The target is an ABM domain-containing protein from Pseudomonadota.

Target sequence: MTAMNVVHMRVKPGKEDDYVRLHQEMDIRSMPGGRNFWLIRSGERSFVVVGEWDSLEAMANARPAMVANLDKLRPLLEDLGGGRGLTEPWSGEVSLHVKP

Starting nanobody, numbered sequentially along the chain: QVQLQESGGGLVQAGGSLRLSCATSTHSLSRYDMAWFRQAPGKEREFVAVLAGVGDSADYANSVKNRFTISRDNAKNTVYLQMNSLKPEDTAVYYCAALEFMSLEIKNLDKYNWGQGTQVTVSS

Here is the predicted structure of the unmutated complex.
Amino acid sequence: MTAMNVVHMRVKPGKEDDYVRLHQEMDIRSMPGGRNFWLIRSGERSFVVVGEWDSLEAMANARPAMVANLDKLRPLLEDLGGGRGLTEPWSGEVSLHVKP
Amino acid sequence: QVQLQESGGGLVQAGGSLRLSCATSTHSLSRYDMAWFRQAPGKEREFVAVLAGVGDSADYANSVKNRFTISRDNAKNTVYLQMNSLKPEDTAVYYCAALEFMSLEIKNLDKYNWGQGTQVTVSS
Repeated sequence: MTAMNVVHMRVKPGKEDDYVRLHQEMDIRSMPGGRNFWLIRSGERSFVVVGEWDSLEAMANARPAMVANLDKLRPLLEDLGGGRGLTEPWSGEVSLHVKP
Repeated sequence: QVQLQESGGGLVQAGGSLRLSCATSTHSLSRYDMAWFRQAPGKEREFVAVLAGVGDSADYANSVKNRFTISRDNAKNTVYLQMNSLKPEDTAVYYCAALEFMSLEIKNLDKYNWGQGTQVTVSS
């Protein structure tokens, strides 16, 4: 069953282009079971990463690589506040997909 | 927020065994890495074991490897820590903790949801 992860991050002032460039350099499409990946710019310094996966297991198997990628991004990231740390994630199986 | 409640602590002689339980409020344990940490008096909270939300992947602190086993019962939404060959240095308050599976900030303790803890005392 299709799975997705969604991660909100805020980038330090002046690091937005570096952040986008680092994502362009990451070959996240090479992860087994990965389908589509999007980087959404939701504000001046606000970004949302969206990943689409073949299954929860495929996403779970990619976890070590995703941790390593976060470590590369960490110097560019601002704390979200309120105990949220550097990232605010959601994930799960897709319960409903409405197609045109 | 997932709610966590530990039980099963107590007093045991060195060489003995205990099984800790962590009842969770979630109906979907696969959404969380479930972990055990412990804190001895005057010490910082230290990692003991973690079980990934999906699959059977577990990891352990070197000090407990081959003596402790983390497991889950998805039907009961409960996580366990089987502790064998207990030593006096295992004496601590044991905490159950949950991290959203895709958080990836695995070293950031502020991202975890914590139980209230259960005391384990190992006598010589």

Every structure and outcome here is computed rather than measured, so read each effect on binding as a prediction.

Round 1 makes the substitution L104→Y in the binder's CDR3 loop, where the leucine rests against M66 and V67 on a target helix. The predicted effect is strongly negative. The variant finds no reliable binding position, perhaps because tyrosine is too bulky and polar for this hydrophobic patch. The starting design remains the baseline, the best design so far.

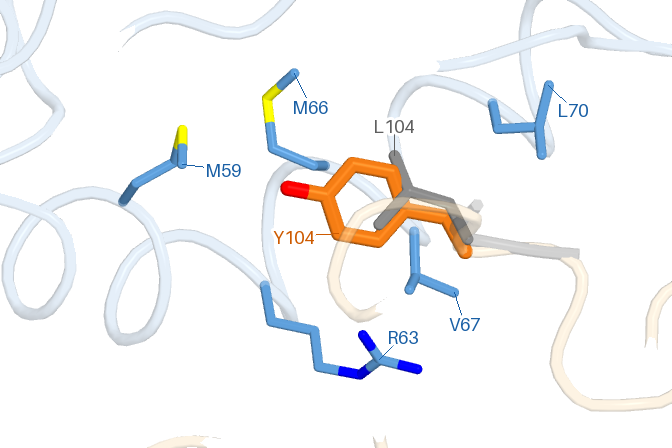
L104→Y is shown near target M66, V67 and L70, with the old side chain gray, the new one orange and target residues blue. In every panel, a dashed line is a polar contact in that particular model; the discussion ignores those that don't recur across predictions.

Round 2 tries K111→R in CDR3. The lysine lies against target R84 and hydrogen-bonds to the backbone of R84 and T87. Arginine comes out far behind in the prediction, with no dependable placement. The charge is preserved, so the site may need lysine's compact tip to reach those backbone oxygens.

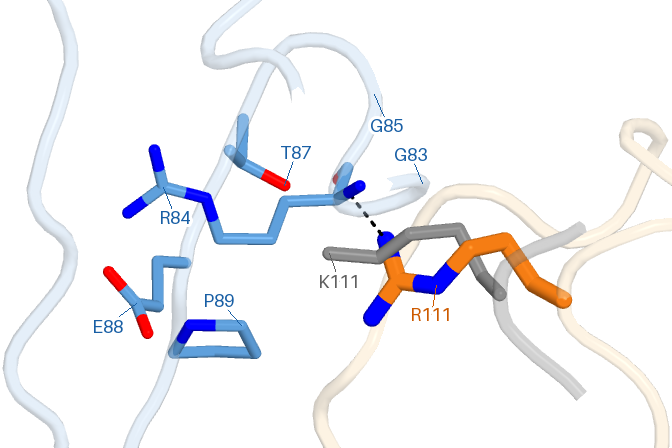
K111→R is shown beside target R84, G85 and T87.

Round 3 combines R31→A, E100→D, L104→Y and E105→K. Binder R31 grazes target S91, E100 hydrogen-bonds to it, and L104 covers the helical patch. E105 lies along target G85 and L86, hydrogen-bonding to the L86 and T87 backbone and the T87 side chain. The predicted effect is strongly negative, and no clear complex forms. Y104 was damaging alone and could suffice to explain this.

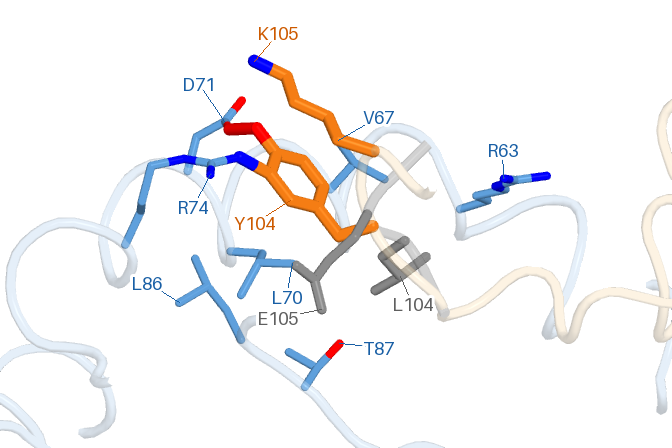
L104→Y and E105→K appear with target V67, L70, L86 and T87.

Round 4 applies E105→F and K111→F to the residues that hold the target's R84 to T87 loop. The pair comes out far behind in the prediction, leaving the binder's position uncertain. Phenylalanine side chains cannot supply the original hydrogen bonds, a likely cause.

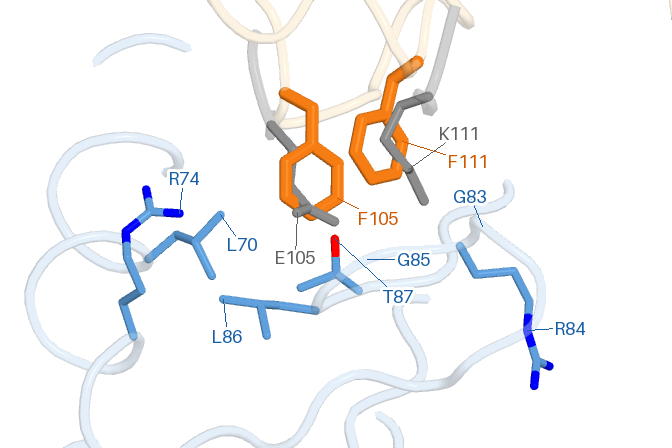
E105→F and K111→F are drawn along target G83 to T87.

Round 5 pairs L104→F, at the M66 and V67 patch, with I106→A, which only brushes target R63. The predicted effect is negative. F104 keeps the patch and also reaches target R63 and L70, while A106 makes no lasting contact. Elsewhere, binder M102 leaves target S91 and E105 loses a hydrogen bond to target T87, so the ring may gain contact at its neighbors' expense.

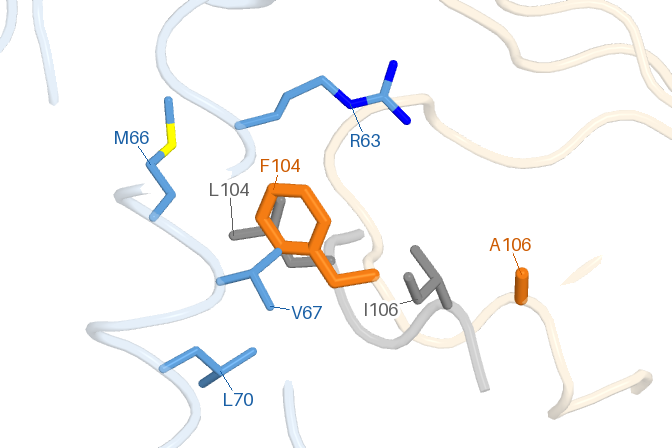
L104→F and I106→A appear with target R63, M66, V67 and L70.

Round 6 introduces M102→E, I106→Y, N108→H and K111→S. Binder M102 nestles among target M59, M66 and S91, I106 and N108 skim target R63 and G85 respectively, and K111 holds the loop. This variant comes out far behind in the prediction and has no settled position. Burying a charge among methionines and shortening the lysine are both plausible costs.

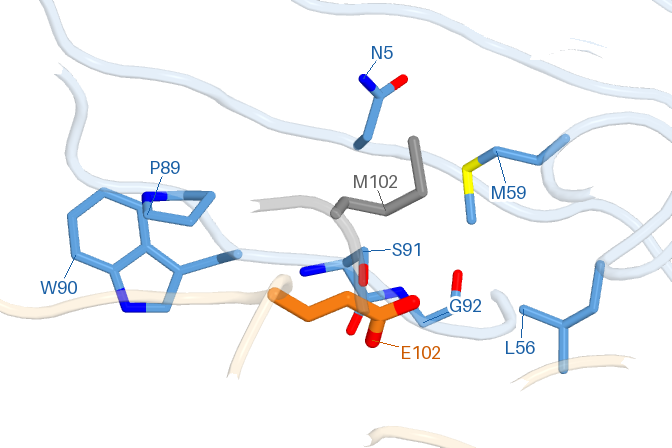
M102→E is overlaid on the baseline's pose near target M59 and S91.

Round 7 tests F101→E, S103→M, L104→R and K111→Y. Binder F101 leans on target A60 and R63, with a backbone hydrogen bond to the latter, and S103 grazes target P89. L104 and K111 hold the helix and loop. The predicted effect is strongly negative, with no trustworthy complex. Turning two hydrophobic contacts into charges probably contributes.

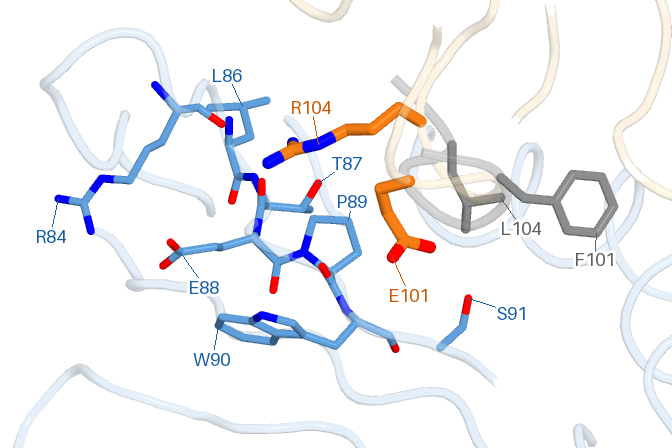
F101→E and L104→R are overlaid on the baseline's pose with target L86 to S91.

Round 8 makes E100→R in CDR3, replacing the glutamate that hydrogen-bonds to target S91. It comes out ahead in the prediction. R100 lies against P89 on a target strand and hydrogen-bonds to its backbone, suggesting that a long hydrogen-bond donor suits this spot. Target A60 gains contact with binder M102 and loses it with V54, while F101 releases target R63. R100 joins the baseline.

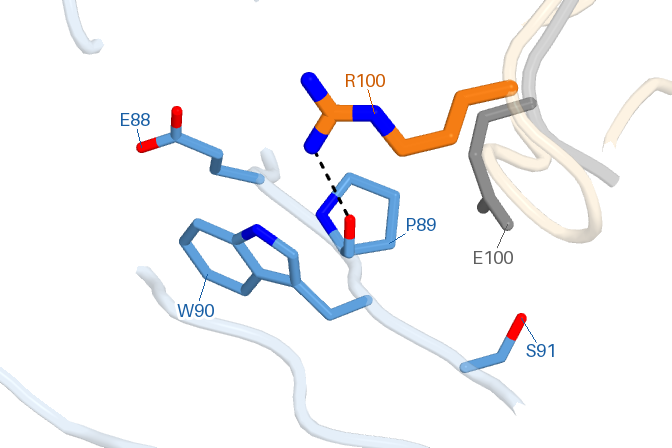
E100→R is shown beside target E88, P89, W90 and S91.

Round 9 brings F101→V, S103→K, L104→R and E105→D. Binder F101 now rests on target A60, S103 brushes target T87 and P89, and L104 and E105 keep their helix and loop contacts. The predicted effect is strongly negative. No reliable arrangement emerges, possibly because arginine mismatches the hydrophobic patch and aspartate falls short of the loop.

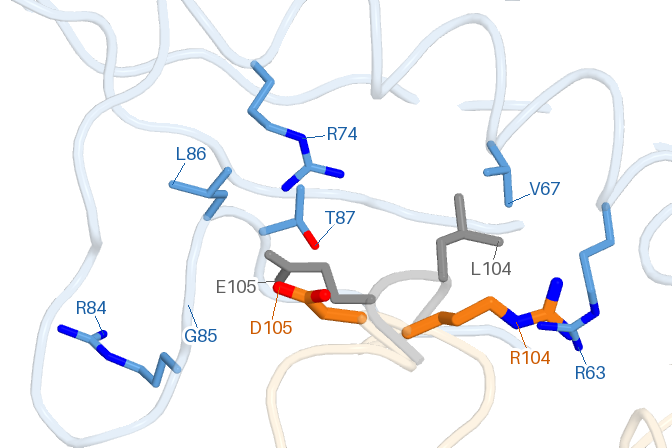
E105→D and L104→R are overlaid on the baseline's pose near target V67, L86 and T87.

Round 10 tries D33→A in CDR1, where the aspartate forms a salt bridge with target R63. Alanine comes out far behind in the prediction, without a convincing placement. As the only substitution, it points to that charge pair as an anchor.

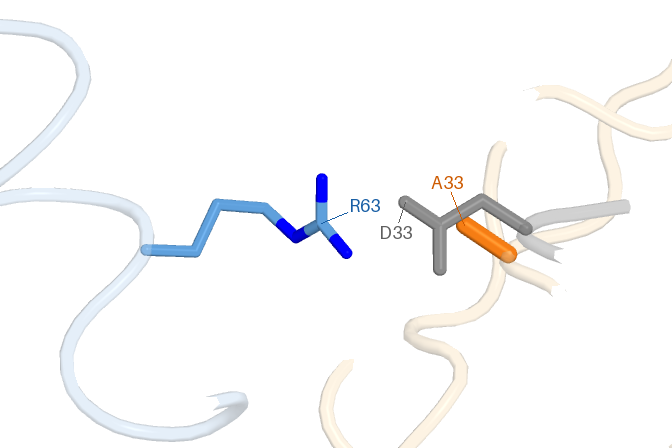
D33→A is overlaid on the baseline's pose beside target R63.

Round 11 combines G55→Y, M102→V, L104→I and E105→H. Binder G55 in CDR2 skims target E57, M102 sits among target M59, A60, R63 and M66, and L104 and E105 meet the helix and loop. The predicted effect is strongly negative, and the complex is poorly defined. Valine's shorter reach or the missing glutamate may matter, but their effects cannot be separated.

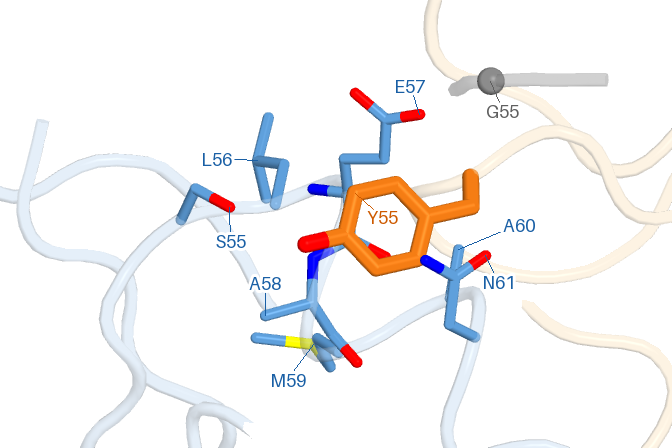
G55→Y is overlaid on the baseline's pose near target L56, E57 and A60.

Round 12 makes S30→R, R31→L, A52→L and K107→Y. Binder A52 just reaches target R63, and the others have no persistent contact. Here the predicted effect is positive. R30 forms a salt bridge with target E57, L31 meets target L56 and G92, and L52 presses against target R63, while Y107 stays unengaged. Binder V54 regains target A60 as M102 loses it, and R100 adds target W90. Widening the interface through CDR1 and CDR2 probably helps, though no single substitution can take the credit. All four enter the baseline.

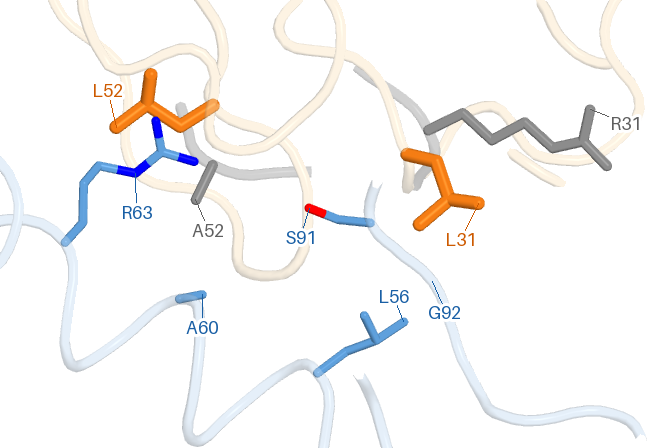
R31→L and A52→L appear with target L56, R63 and G92.

Round 13 applies D33→K and L52→G to two partners of target R63, one ionic and one nonpolar. The variant comes out far behind in the prediction and cannot be placed reliably. Lysine would be expected to repel the arginine, while glycine removes its support.

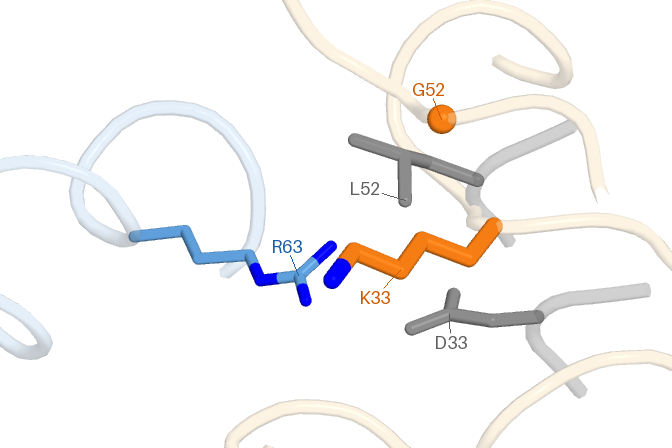
D33→K and L52→G are drawn around target R63.

Round 14 tests L52→R, G53→R, R100→E and L104→E. Binder L52 contacts target R63, G53 grazes target A60 and R63, R100 holds the strand, and L104 covers the helical patch. The predicted effect is strongly negative, with no clear binding position. Positive charges near R63 and an acid on the hydrophobic patch are likely liabilities.

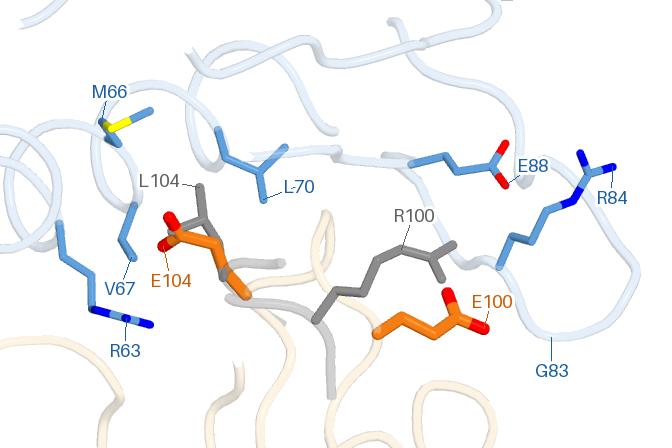
L104→E and R100→E are overlaid on the baseline's pose with target M66, V67 and E88.

Round 15 introduces R100→W, F101→M, L104→M and D110→S. Binder R100 engages target P89 and W90, F101 target A60 and S91, and L104 the patch, while D110 skims target G83. The set comes out far behind in the prediction, its placement unresolved. Positions 101 and 104 stay hydrophobic, so their shape may matter, or losing the arginine may dominate.

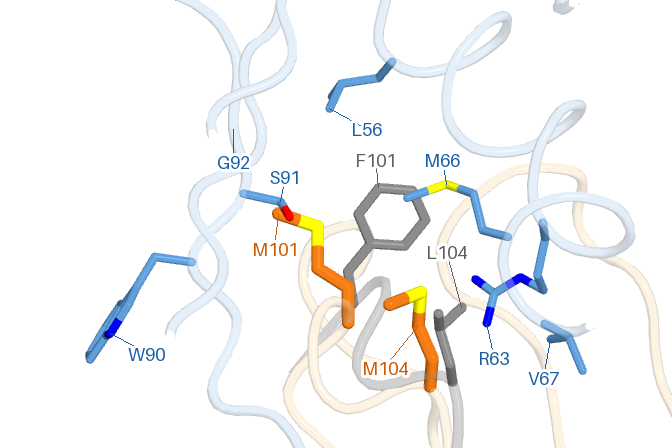
F101→M and L104→M are overlaid on the baseline's pose near target M66, V67 and S91.

Round 16 pairs D33→Y, at the salt bridge to target R63, with I106→T, at a residue now lacking steady contact. The predicted effect is negative. Both new side chains only brush R63. That arginine gains a backbone hydrogen bond with binder F101 and contact with L104, but loses L52. Binder M102 reaches target N5, and F101 leaves target S91. The rearrangement apparently cannot replace the salt bridge.

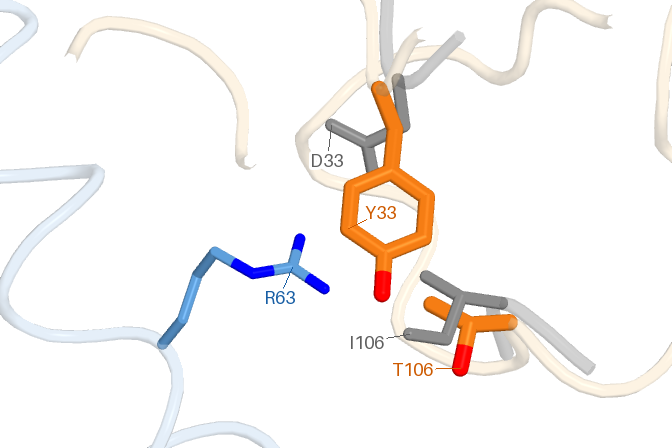
D33→Y and I106→T are shown with target R63.

Round 17 makes S103→Y and L104→I, where the serine lightly touches target T87 and P89 and the leucine covers target M66 and V67. The pair comes out far behind in the prediction, with no dependable complex. Tyrosine may crowd the strand, or isoleucine's branching may fit the helix poorly.

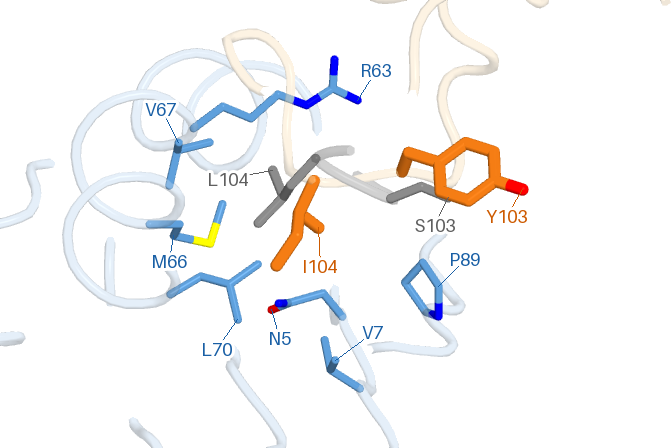
L104→I and S103→Y appear with target M66, V67 and P89.

Round 18 tries S28→N and S103→D. Binder S28 has no regular target contact, and S103 grazes target T87 and P89. This variant comes out ahead in the prediction. D103 settles against P89, while N28 remains unengaged. Binder R30 adds a salt bridge to target E93, E105 gains packing with target G85, and L31 leaves target L56. A small shift in fit may be responsible, though the contacts do not explain why an acid suits position 103. Both substitutions join the baseline.

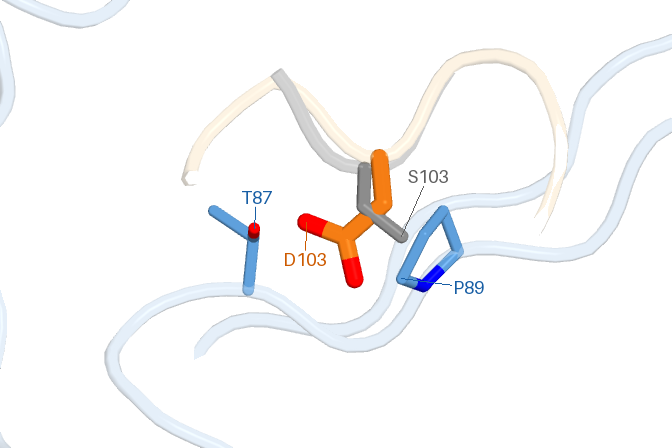
S103→D is shown beside target T87 and P89.

Round 19 combines V54→Y, F101→L, E105→Q and K111→T. Binder V54 touches target L56, E57 and A60, F101 touches target L56, A60 and S91, and E105 and K111 hold the loop. The predicted effect is strongly negative. Y54 loses L56, and L101 trades L56 and S91 for target R63. Q105 still hydrogen-bonds to the loop, but T111 merely rests on target R84. Binder L31 and M102 regain contacts, yet R30 loses both salt bridges. Those losses and the missing lysine hydrogen bonds probably outweigh the gains.

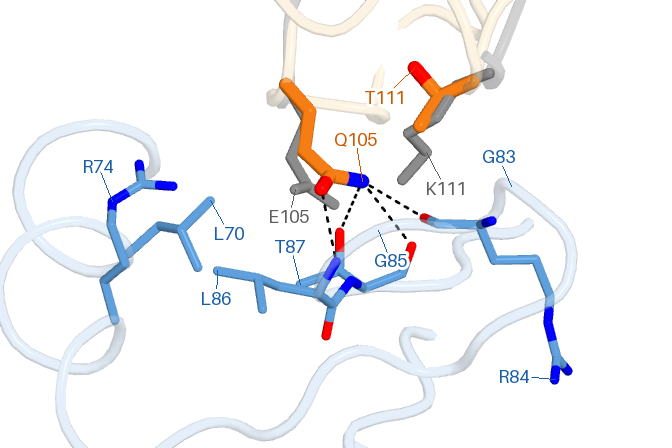
E105→Q and K111→T are drawn along target G83 to T87.

The best design overall is the baseline from round 18, carrying S28→N, S30→R, R31→L, A52→L, E100→R, S103→D and K107→Y. It comes out far ahead of the starting nanobody in the prediction, with a confidently modeled interface.

Final sequence: QVQLQESGGGLVQAGGSLRLSCATSTHNLRLYDMAWFRQAPGKEREFVAVLLGVGDSADYANSVKNRFTISRDNAKNTVYLQMNSLKPEDTAVYYCAALRFMDLEIYNLDKYNWGQGTQVTVSS

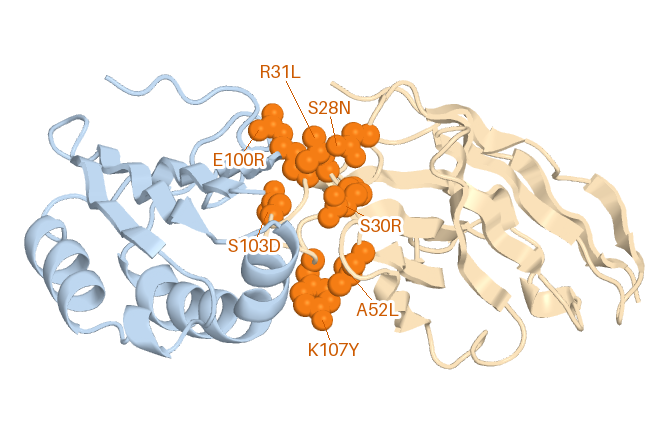
The final complex shows the target in pale blue and the binder in pale orange, with side chains that differ from the start as orange spheres.

Against this target, the predictions favor a hydrophobic center surrounded by precise polar contacts. Binder V54, F101, M102 and L104 cover the helical surface from target L56 to V67, with leucine preferred to tyrosine at 104. Single substitutions support an aspartate at 33 for target R63, a lysine at 111 for the R84 and T87 backbone, and an arginine at 100 for the P89 backbone. Grouped substitutions suggest, less firmly, a glutamate at 105 for the target loop, an arginine at 30 for target E57 and E93, a leucine at 52 against target R63, and a compact aspartate at 103 beside target P89. The predictions favor keeping charges out of positions 101, 102 and 104, avoiding aromatic rings at 104, and preserving the polar anchors, where even exchanging lysine for arginine can be costly.